The starting design is a nanobody with this sequence: QWQLVESGGGLVQAGGSLRLSCTASGFTFSAFDMGWYRQTAGNEREWVAFILYNGNADYADSVKGRFTISRDNAKNTVYLQMNSLKPEDTAVYYCAAADWRSDEFDHWGQGTPVTVSS

Its target is a bacterial acetyltransferase: MLKPVILKGSLVQLEPLAIDHTQALCDAASENRTTYAYTHVPDGIEETKRYIERALSDYEKRLALPFAVRSLETDRIVGSTRFMDAEVFTRPTDASPEVCEIGSTWYASAVQRTGVNTECKLLMLTHAFDVWQAVRVTLKTDVRNQRSRTAILRIGAQFEGIRRAHIPAVDGGLRDTAYYSILREEWPYIRQNLSGRLKAYN

Co-folded model of the target and the binder:
């Protein structure tokens, strides 16, 4: 179902997350942490190692396909993202997913005001809709995370609702989660918009 | 040099309506995300609404169902239609813009005051 893949564009390369990324991911997370209030981003080398080990354990259990994000401009690791919640409905169990989520996304502060997120989503949505031929991709975030909610809407996802008291929040208490989706029939228009914005560079 | 100029503010009775406008220049308006924020004395700016380059919009819970954001790319203008106004909507309203690459609003207008009297 979730086979490892390298997804390469002009700005970024998404490569399978590995333990060898530990130092680079730690460095990326330590630059400026002011935007991580509602997202679990590991802090320090030990937490980063355990973060990667948990992601690899999820991969082994077929629960996630985690990536490290490499900037092609600087050749540095600048964040992480993953496919998760992949399911089949009518296909054989080992087939390509019919639905999935893109989540657990964070970037170093240096690339947060760049095309990095746009290209990461373009690459991942291309894989989901054009290679897996998925029918929907879900994106979700803490309802309070306005930065993430805006980024999700900017990609072109549609708001579906709020799941109350969904899971523990990063800062304590319970998280209400905002749910968004992209459907396969929407993907050609979204692909055109994302591609066009990347090509309108400078 | 870019510019954002708000207009349409003023004094209105509770339950009334106002339409704010913000005219942009000095950047490619159709490629930018646009938003409205408001601020009362002694407090931080509060997000009200945004409308993205692709037409997707969202609203703060306190205004949802009462306020509507729209944009006219031919006129380089974003609007905020404010209906069913309440005294707590009293604030200085600021237009904001974000570059197509950015995830933060970093272009700001001078603000237009709105007073809603009871």
């Amino acid at each position: 179902m979730l086979k490892p893949v390298i997804l390469k564009g002009s700005l970024v390369q998404l490569e399978p997350l590995a333990i060898d990324h530990t130092q680079a991911l730690c460095d990326a997370a330590s630059e400026n942490r002011t935007t991580y209030a509602y997202t679990h981003v590991p802090d320090g080398i030990e937490e980063t190692k355990r973060y990667i080990e948990r992601a690899l354990s999820d991969y082994e259990k077929r629960l996630a396909l985690p990536f490290a994000v490499r900037s092609l401009e600087t050749d540095r690791i600048v964040g992480s993202t993953r496919f998760m919640d992949a399911e089949v409905f009518t296909r054989p169990t080992d087939a390509s997913p019919e639905v999935c989520e893109i989540g657990s996304t964070w970037y170093a502060s240096a690339v947060q005001r760049t095309g990095v997120n746009t290209e990461c989503k373009l690459l991942m949505l291309t894989h989901a809709f054009d290679v897996w031929q998925a029918v929907r991709v879900t994106l979700k975030t803490d309802v309070r995370n306005q930065r993430s909610r805006t980024a999700i809407l900017r990609i072109g996802a549609q708001f579906e609702g709020i799941r109350r008291a969904h899971i523990p929040a990063v800062d304590g208490g319970l998280r209400d989660t905002a749910y968004y989706s992209i459907l396969r029939e929407e993907w050609p228009y979204i692909r055109q918009n994302l591609s066009g914005r990347l090509k309108a560079y400078n | 040099q870019w510019q954002l100029v708000e207009s349409g503010g003023g004094l209105v009775q509770a339950g009334g309506s106002l339409r704010l406008s913000c005219t942009a220049s000095g950047f490619t308006f159709s490629a930018f995300d646009m938003g409205w924020y408001r601020q009362t004395a002694g407090n931080e700016r509060e997000w009200v609404a945004f409308i993205l380059y692709n037409g997707n919009a969202d609203y703060a819970d306190s205004v949802k169902g009462r306020f509507t954001i729209s944009r006219d790319n031919a006129k380089n203008t974003v609007y905020l239609q404010m209906n069913s106004l309440k005294p707590e909507d009293t604030a200085v309203y600021y237009c904001a813009a974000a570059d197509w690459r950015s995830d933060e609003f970093d272009h700001w207008g001078q603000g237009t005051p709105v007073t809603v009297s009871s």

Residues are numbered sequentially along each chain, not by an antibody scheme. The binder's CDR2 loop rests on the target helix bearing Leu153 and Arg154, which CDR1 also reaches. CDR3 stretches across target Arg147, Arg113, Thr114, Arg197 and Tyr201. All structures and outcomes here are model predictions, untested by experiment.

## Asp33→Trp

Binder Asp33, in CDR1, forms a salt bridge with target Arg154. Is Asp33→Trp predicted to be favourable or unfavourable for binding?

Unfavourable. No reliable pose emerges, perhaps because a bulky, neutral ring cannot replace a compact charge.

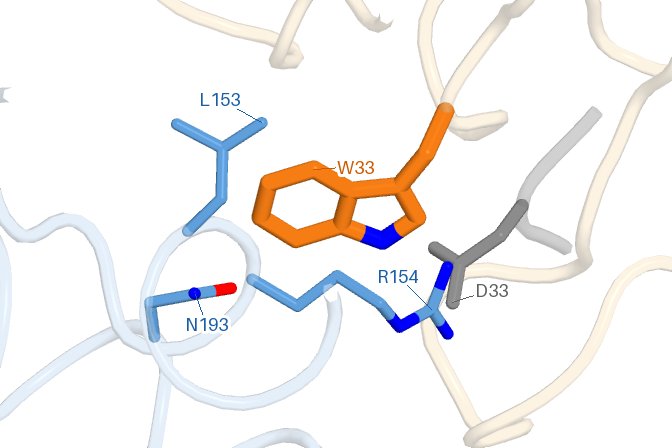
Asp33→Trp, with the old side chain gray, the new one orange, and target Leu153, Arg154 and Asn193 blue. These views use one predicted model apiece and draw its polar contacts as dashes; some don't hold up in repeat predictions, and the text doesn't count them.

## Arg101→Phe

In CDR3, Arg101 touches target Thr114 and Tyr201 and shares a backbone hydrogen bond with Thr114. Does Arg101→Phe favour or disfavour predicted binding?

It favours it, and the edit is kept. Phenylalanine packs against target Thr114, Gly115, Thr118 and Tyr201, suggesting that this patch prefers a nonpolar group. The hydrogen bond goes, as do binder Trp47's contact with target Gln146 and binder Asp58's salt bridge to target Arg149.

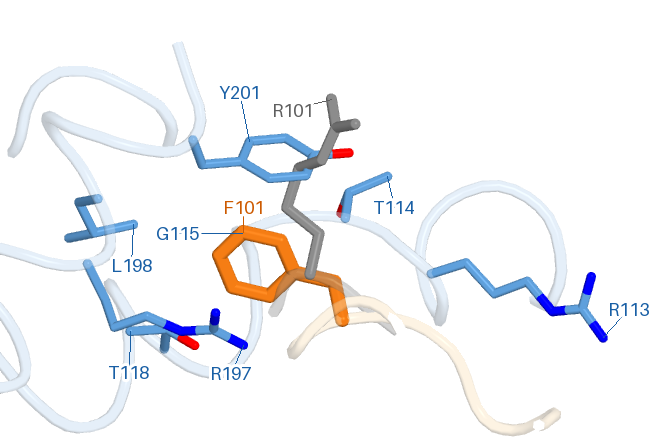
Arg101→Phe beside target Thr114, Gly115, Thr118 and Tyr201.

## Tyr53→Lys

CDR2's Tyr53 lies against target Arg154, Asn193 and Arg197, hydrogen-bonding to Arg154's backbone. Would Tyr53→Lys make a stronger or weaker predicted binder?

Much weaker, it seems, with no dependable pose. Lysine probably sacrifices ring packing while bringing positive charge near two arginines.

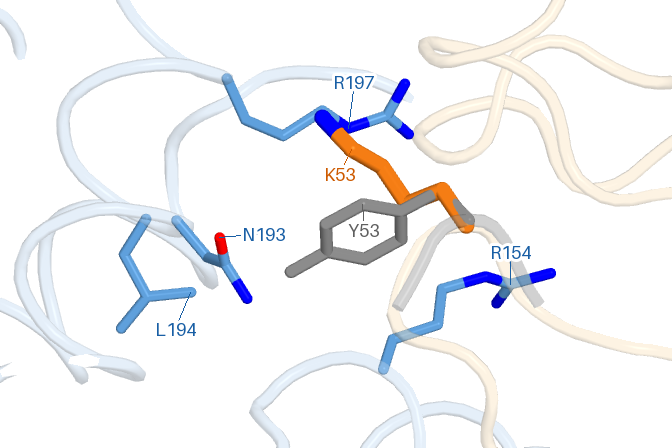
Tyr53→Lys, overlaid on the earlier pose, near target Arg154, Asn193 and Arg197.

## Glu104→Asp

In the best design so far, CDR3's Glu104 leans on target Arg113 and forms a salt bridge with it. Is predicted binding increased, decreased or unchanged by Glu104→Asp?

Essentially unchanged, so glutamate stays. The shorter acid loses the packing but keeps the salt bridge, which may be what matters.

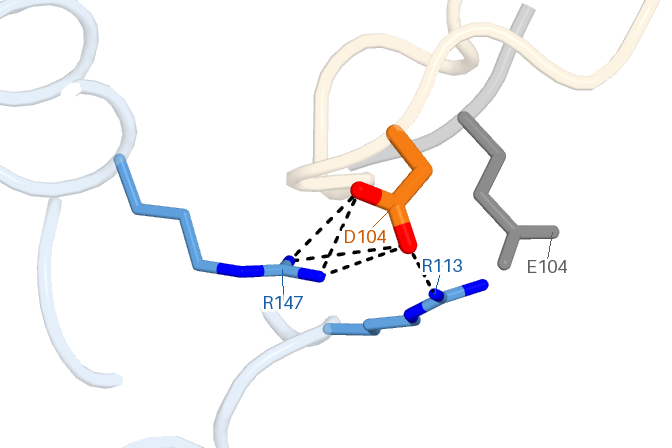
Glu104→Asp with target Arg113 and Arg147.

## Phe50→Tyr

Phe50, in CDR2, covers target Thr150 and Leu153. Is modelled binding up, down or flat after Phe50→Tyr?

About flat, and the edit is dropped. Tyrosine keeps both contacts and hydrogen-bonds to Thr150, perhaps only repaying the cost of taking its hydroxyl out of water.

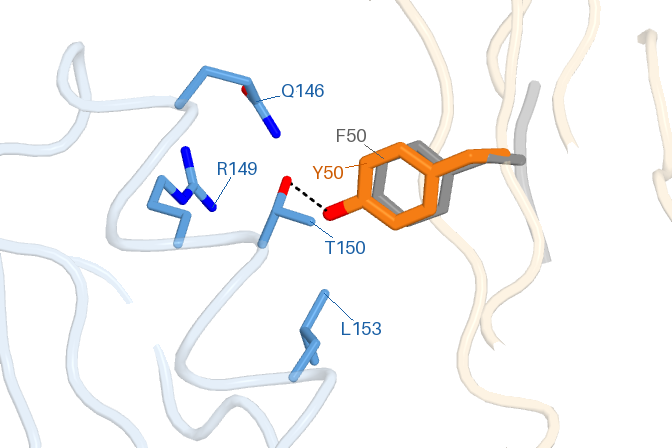
Phe50→Tyr beside target Thr150 and Leu153.

## Asp58→Ser

CDR2's Asp58 now only grazes target Gln146. Should we expect Asp58→Ser to be favourable or unfavourable for binding?

Unfavourable, by prediction. Serine makes no lasting contact, and the pose shifts. Binder Trp47 gains packing against target Thr150 and Leu153, but binder Ala31 and Tyr53 lose hydrogen bonds to target Arg197 and Arg154, respectively. The aspartate's own faint contact does not explain this.

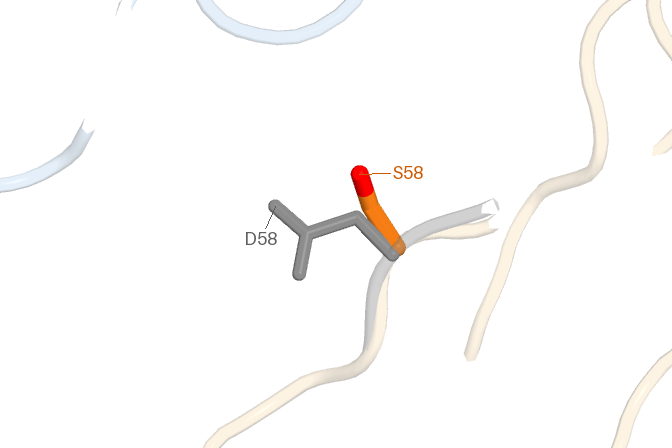
Asp58→Ser, with the old binder overlaid on the new pose and no target residue near enough to draw.

## Asp33→Glu

Binder Asp33 still pairs with target Arg154. Does Asp33→Glu favour or disfavour computed binding?

It strongly disfavours it, leaving the pose uncertain. The charge is the same, so the extra methylene probably misplaces the carboxylate.

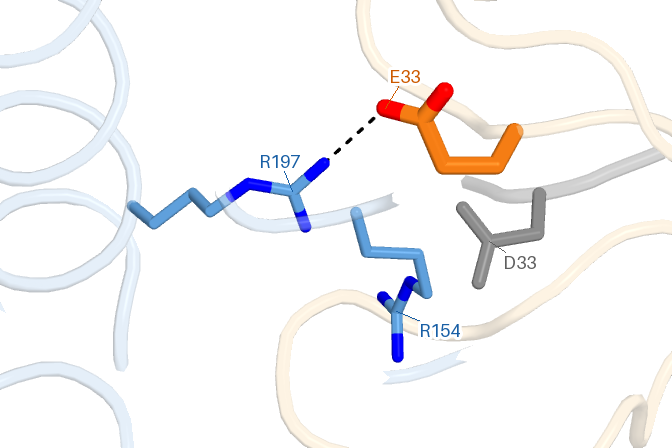
Asp33→Glu near target Arg154 and Arg197.

## Asn56→Tyr

Asn56, in CDR2, touches target Leu153 and hydrogen-bonds to the target backbone at Leu153 and Ala157. Would the Asn56→Tyr candidate be a stronger or weaker predicted binder?

Neither; it seems equivalent, so asparagine stays. Tyrosine still touches Leu153, but the hydrogen bonds vanish, as does binder Phe50's contact with target Thr150. The ring's broader surface may compensate.

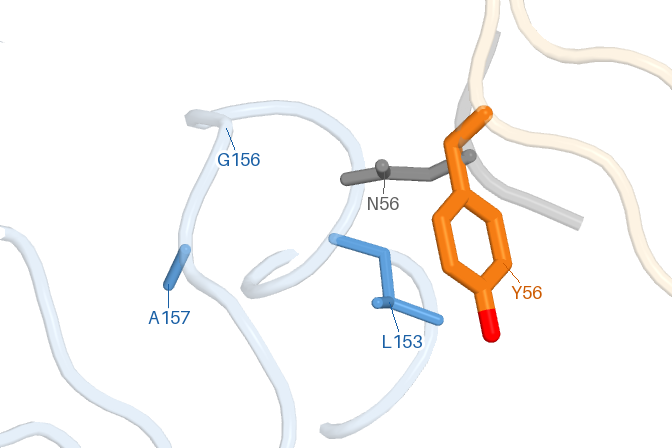
Asn56→Tyr beside target Leu153, Gly156 and Ala157.

## Asp99→Tyr

CDR3's Asp99 has no persistent contact with the target. Does Asp99→Tyr leave predicted binding increased, decreased or unchanged?

Greatly decreased, and the binder cannot be placed reliably. Target contacts offer no explanation, though aspartate might support the loop's shape or complement the positive surface from a distance.

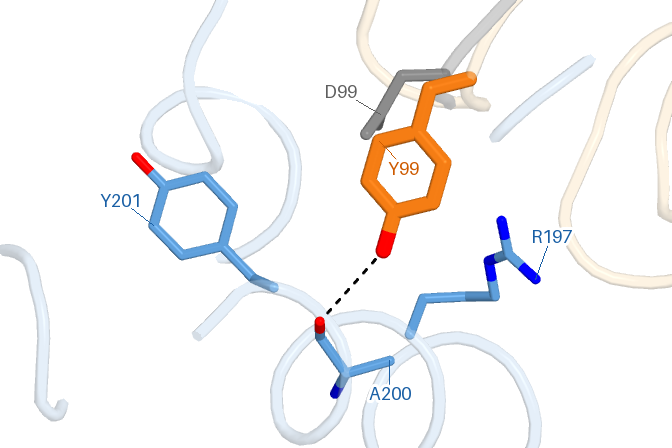
Asp99→Tyr with target Arg197, Ala200 and Tyr201.

## Trp100→Leu

In the best design so far, CDR3's Trp100 merely brushes target Arg197. Up, down or flat: where does predicted binding go after Trp100→Leu?

Up, and the edit is carried forward with Arg101→Phe. Leucine nestles against target Arg197, Ala200 and Tyr201, so the smaller side chain apparently fits this helix better.

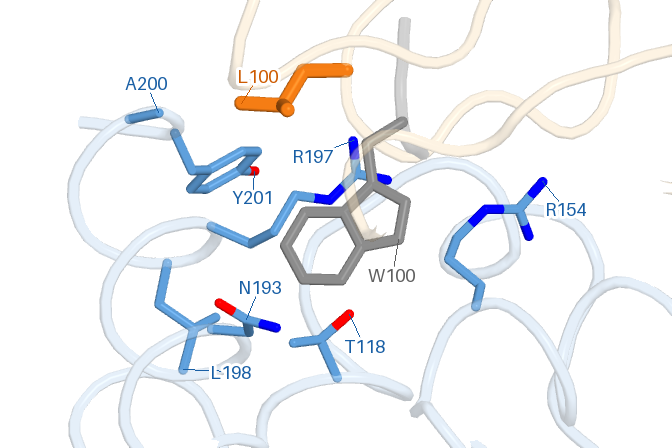
Trp100→Leu beside target Arg197, Ala200 and Tyr201.

## Asn54→His

CDR2's Asn54 hydrogen-bonds to the backbone of target Leu153 and Arg154. Is Asn54→His favourable or unfavourable for modelled binding?

Very unfavourable, with no trustworthy pose. The larger ring probably cannot reproduce the amide's bonding geometry so close to the target backbone.

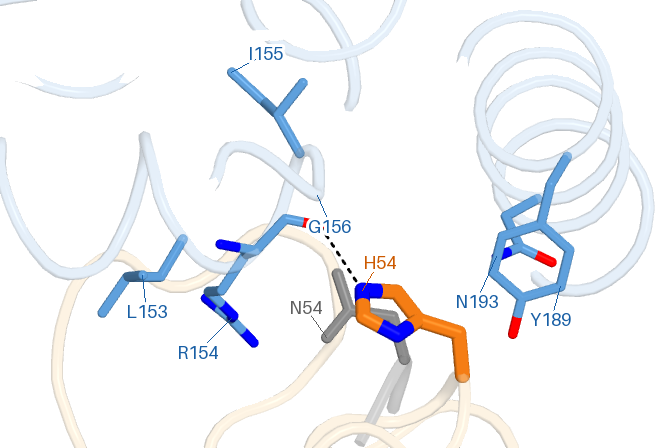
Asn54→His near target Leu153, Arg154 and Tyr189.

## Asp33→Ser

Binder Asp33 now forms salt bridges with both target Arg154 and Arg197. Is Asp33→Ser expected to favour or disfavour binding?

The prediction is heavily against it, and no clear pose results. Short, neutral serine presumably leaves both arginines without their countercharge.

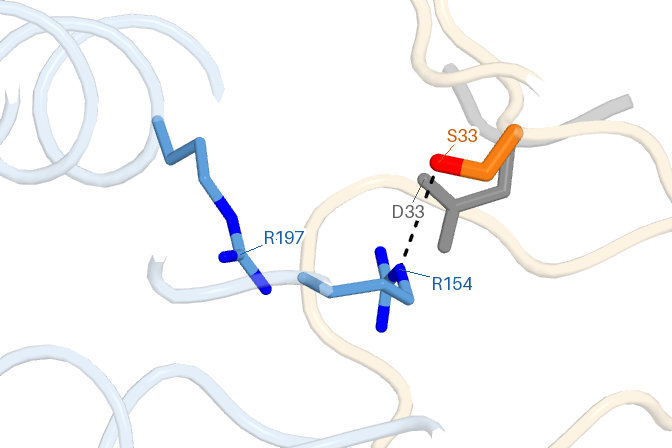
Asp33→Ser with target Arg154 and Arg197.

## Leu52→Ile

Leu52, in CDR2, sits against target Leu153 and Arg154. Would Leu52→Ile give stronger or weaker predicted binding?

Weaker, it seems. Isoleucine touches the same residues, but the binder moves, and its Ala31 and Tyr53 lose hydrogen bonds to target Arg197 and Arg154, respectively, while new packing appears elsewhere. Branching nearer the backbone may disturb the fit.

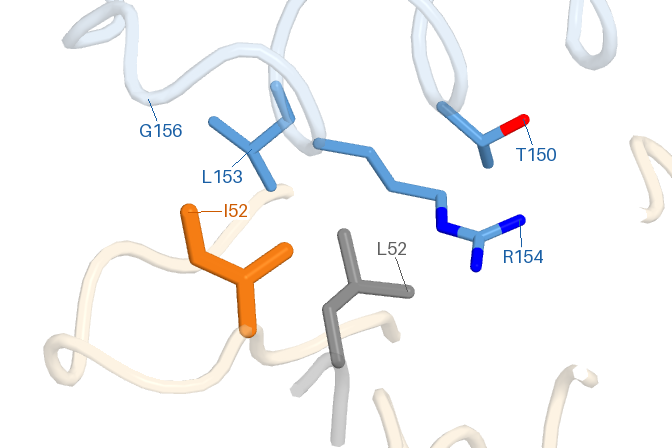
Leu52→Ile beside target Thr150, Leu153 and Arg154.

## Phe101→Tyr

Binder Phe101 now contacts target Thr114, Gly115, Thr118, Arg197, Leu198 and Tyr201. Is computed binding increased, decreased or unchanged by Phe101→Tyr?

Decreased. Tyrosine hydrogen-bonds to the backbone of target Tyr201 but packs against only that residue and Thr114. Its hydroxyl may make it too long or polar to settle in.

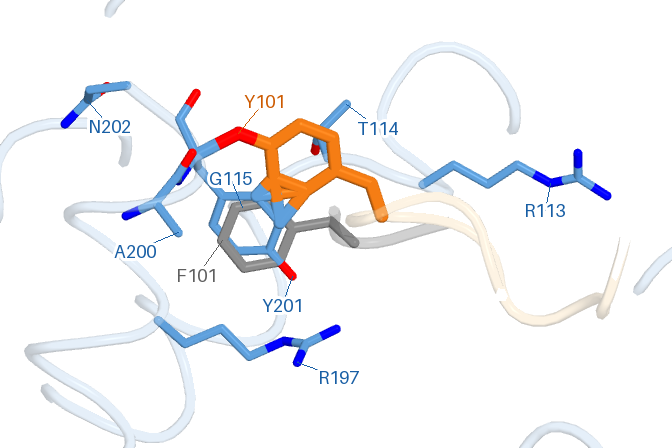
Phe101→Tyr near target Thr114, Arg197 and Tyr201.

## Asp33→Gln

Binder Asp33 bridges target Arg154 and Arg197. Is predicted binding up, down or flat after Asp33→Gln?

Far down, without a credible pose. Glutamine is both longer and uncharged, and either difference could spoil the pairing.

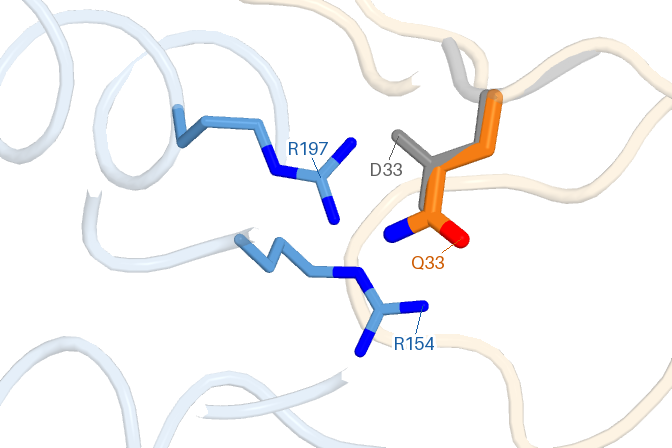
Asp33→Gln, overlaid on the earlier pose, with target Arg154 and Arg197.

## Asp33→Asn

Asp33→Asn swaps the binder's acid, paired with those same target arginines, for an amide of similar size. Is that predicted to be favourable or unfavourable for binding?

Strongly unfavourable, and the pose is again unresolved. Together with the glutamate result, this suggests that the position needs both negative charge and short reach.

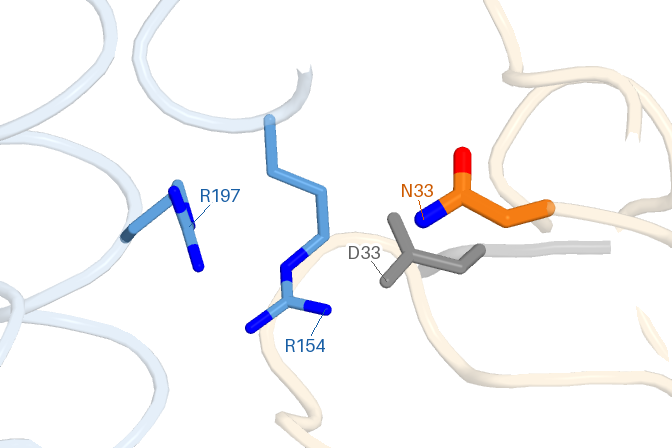
Asp33→Asn near target Arg154 and Arg197.

## Phe101→Leu

Binder Phe101 lies between target Thr114, Gly115 and Thr118 and the target helix carrying Arg197, Leu198 and Tyr201. Would the Phe101→Leu candidate be favoured or disfavoured in predicted binding?

Favoured, and the edit is kept. Leucine retains all these contacts except Leu198, and the pose shifts. Binder Asp33 and Phe50 gain packing against target Arg154, and binder Trp47 meets target Leu153 as binder Leu52 leaves it. Binder Ala31 and Tyr53 lose their earlier hydrogen bonds, as in some poorer candidates, so that loss alone cannot decide the outcome. A smaller nonpolar side chain may let the whole binder seat better.

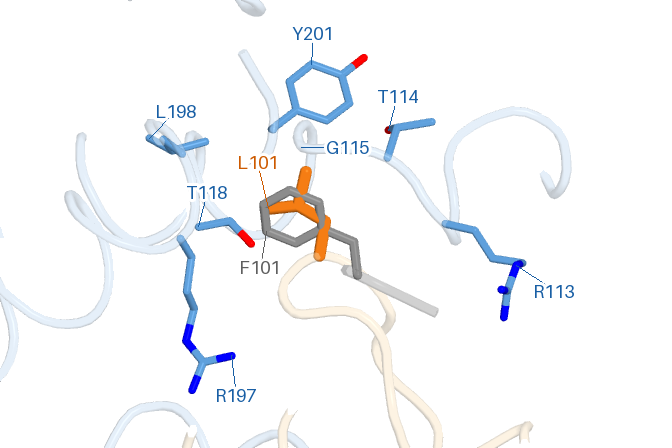
Phe101→Leu beside target Thr114, Gly115, Thr118, Arg197 and Tyr201.

## What this target wants

The best design overall carries Trp100→Leu/Arg101→Leu. It has a confidently modelled interface and is predicted to bind far better than the start. Its sequence is: QWQLVESGGGLVQAGGSLRLSCTASGFTFSAFDMGWYRQTAGNEREWVAFILYNGNADYADSVKGRFTISRDNAKNTVYLQMNSLKPEDTAVYYCAAADLLSDEFDHWGQGTPVTVSS

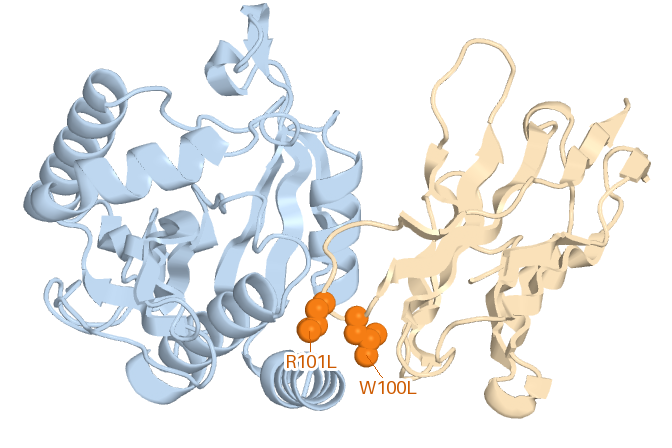
The final complex, with the target pale blue, the binder pale orange and the changed side chains as orange spheres.

The predictions favour a binder that meets this arginine-rich surface with well-placed acids. Binder Asp33 pairs with target Arg154 and Arg197, and every replacement tried fares worse. In the final pose, binder Glu104 and Asp106 pair with target Arg147 and Arg113, respectively. The gains come from medium-sized nonpolar side chains at binder positions 100 and 101, against the helix carrying target Arg197.

In CDR2, the predictions favour an aromatic ring at 50, leucine at 52 and tyrosine at 53, while 56 tolerates tyrosine. They also favour keeping binder Asn54, Asp58 and Asp99, although the final contacts say little about why. The things to avoid are lost charge or added length at binder position 33, isoleucine at 52, lysine at 53, and a charged or polar tip at 101.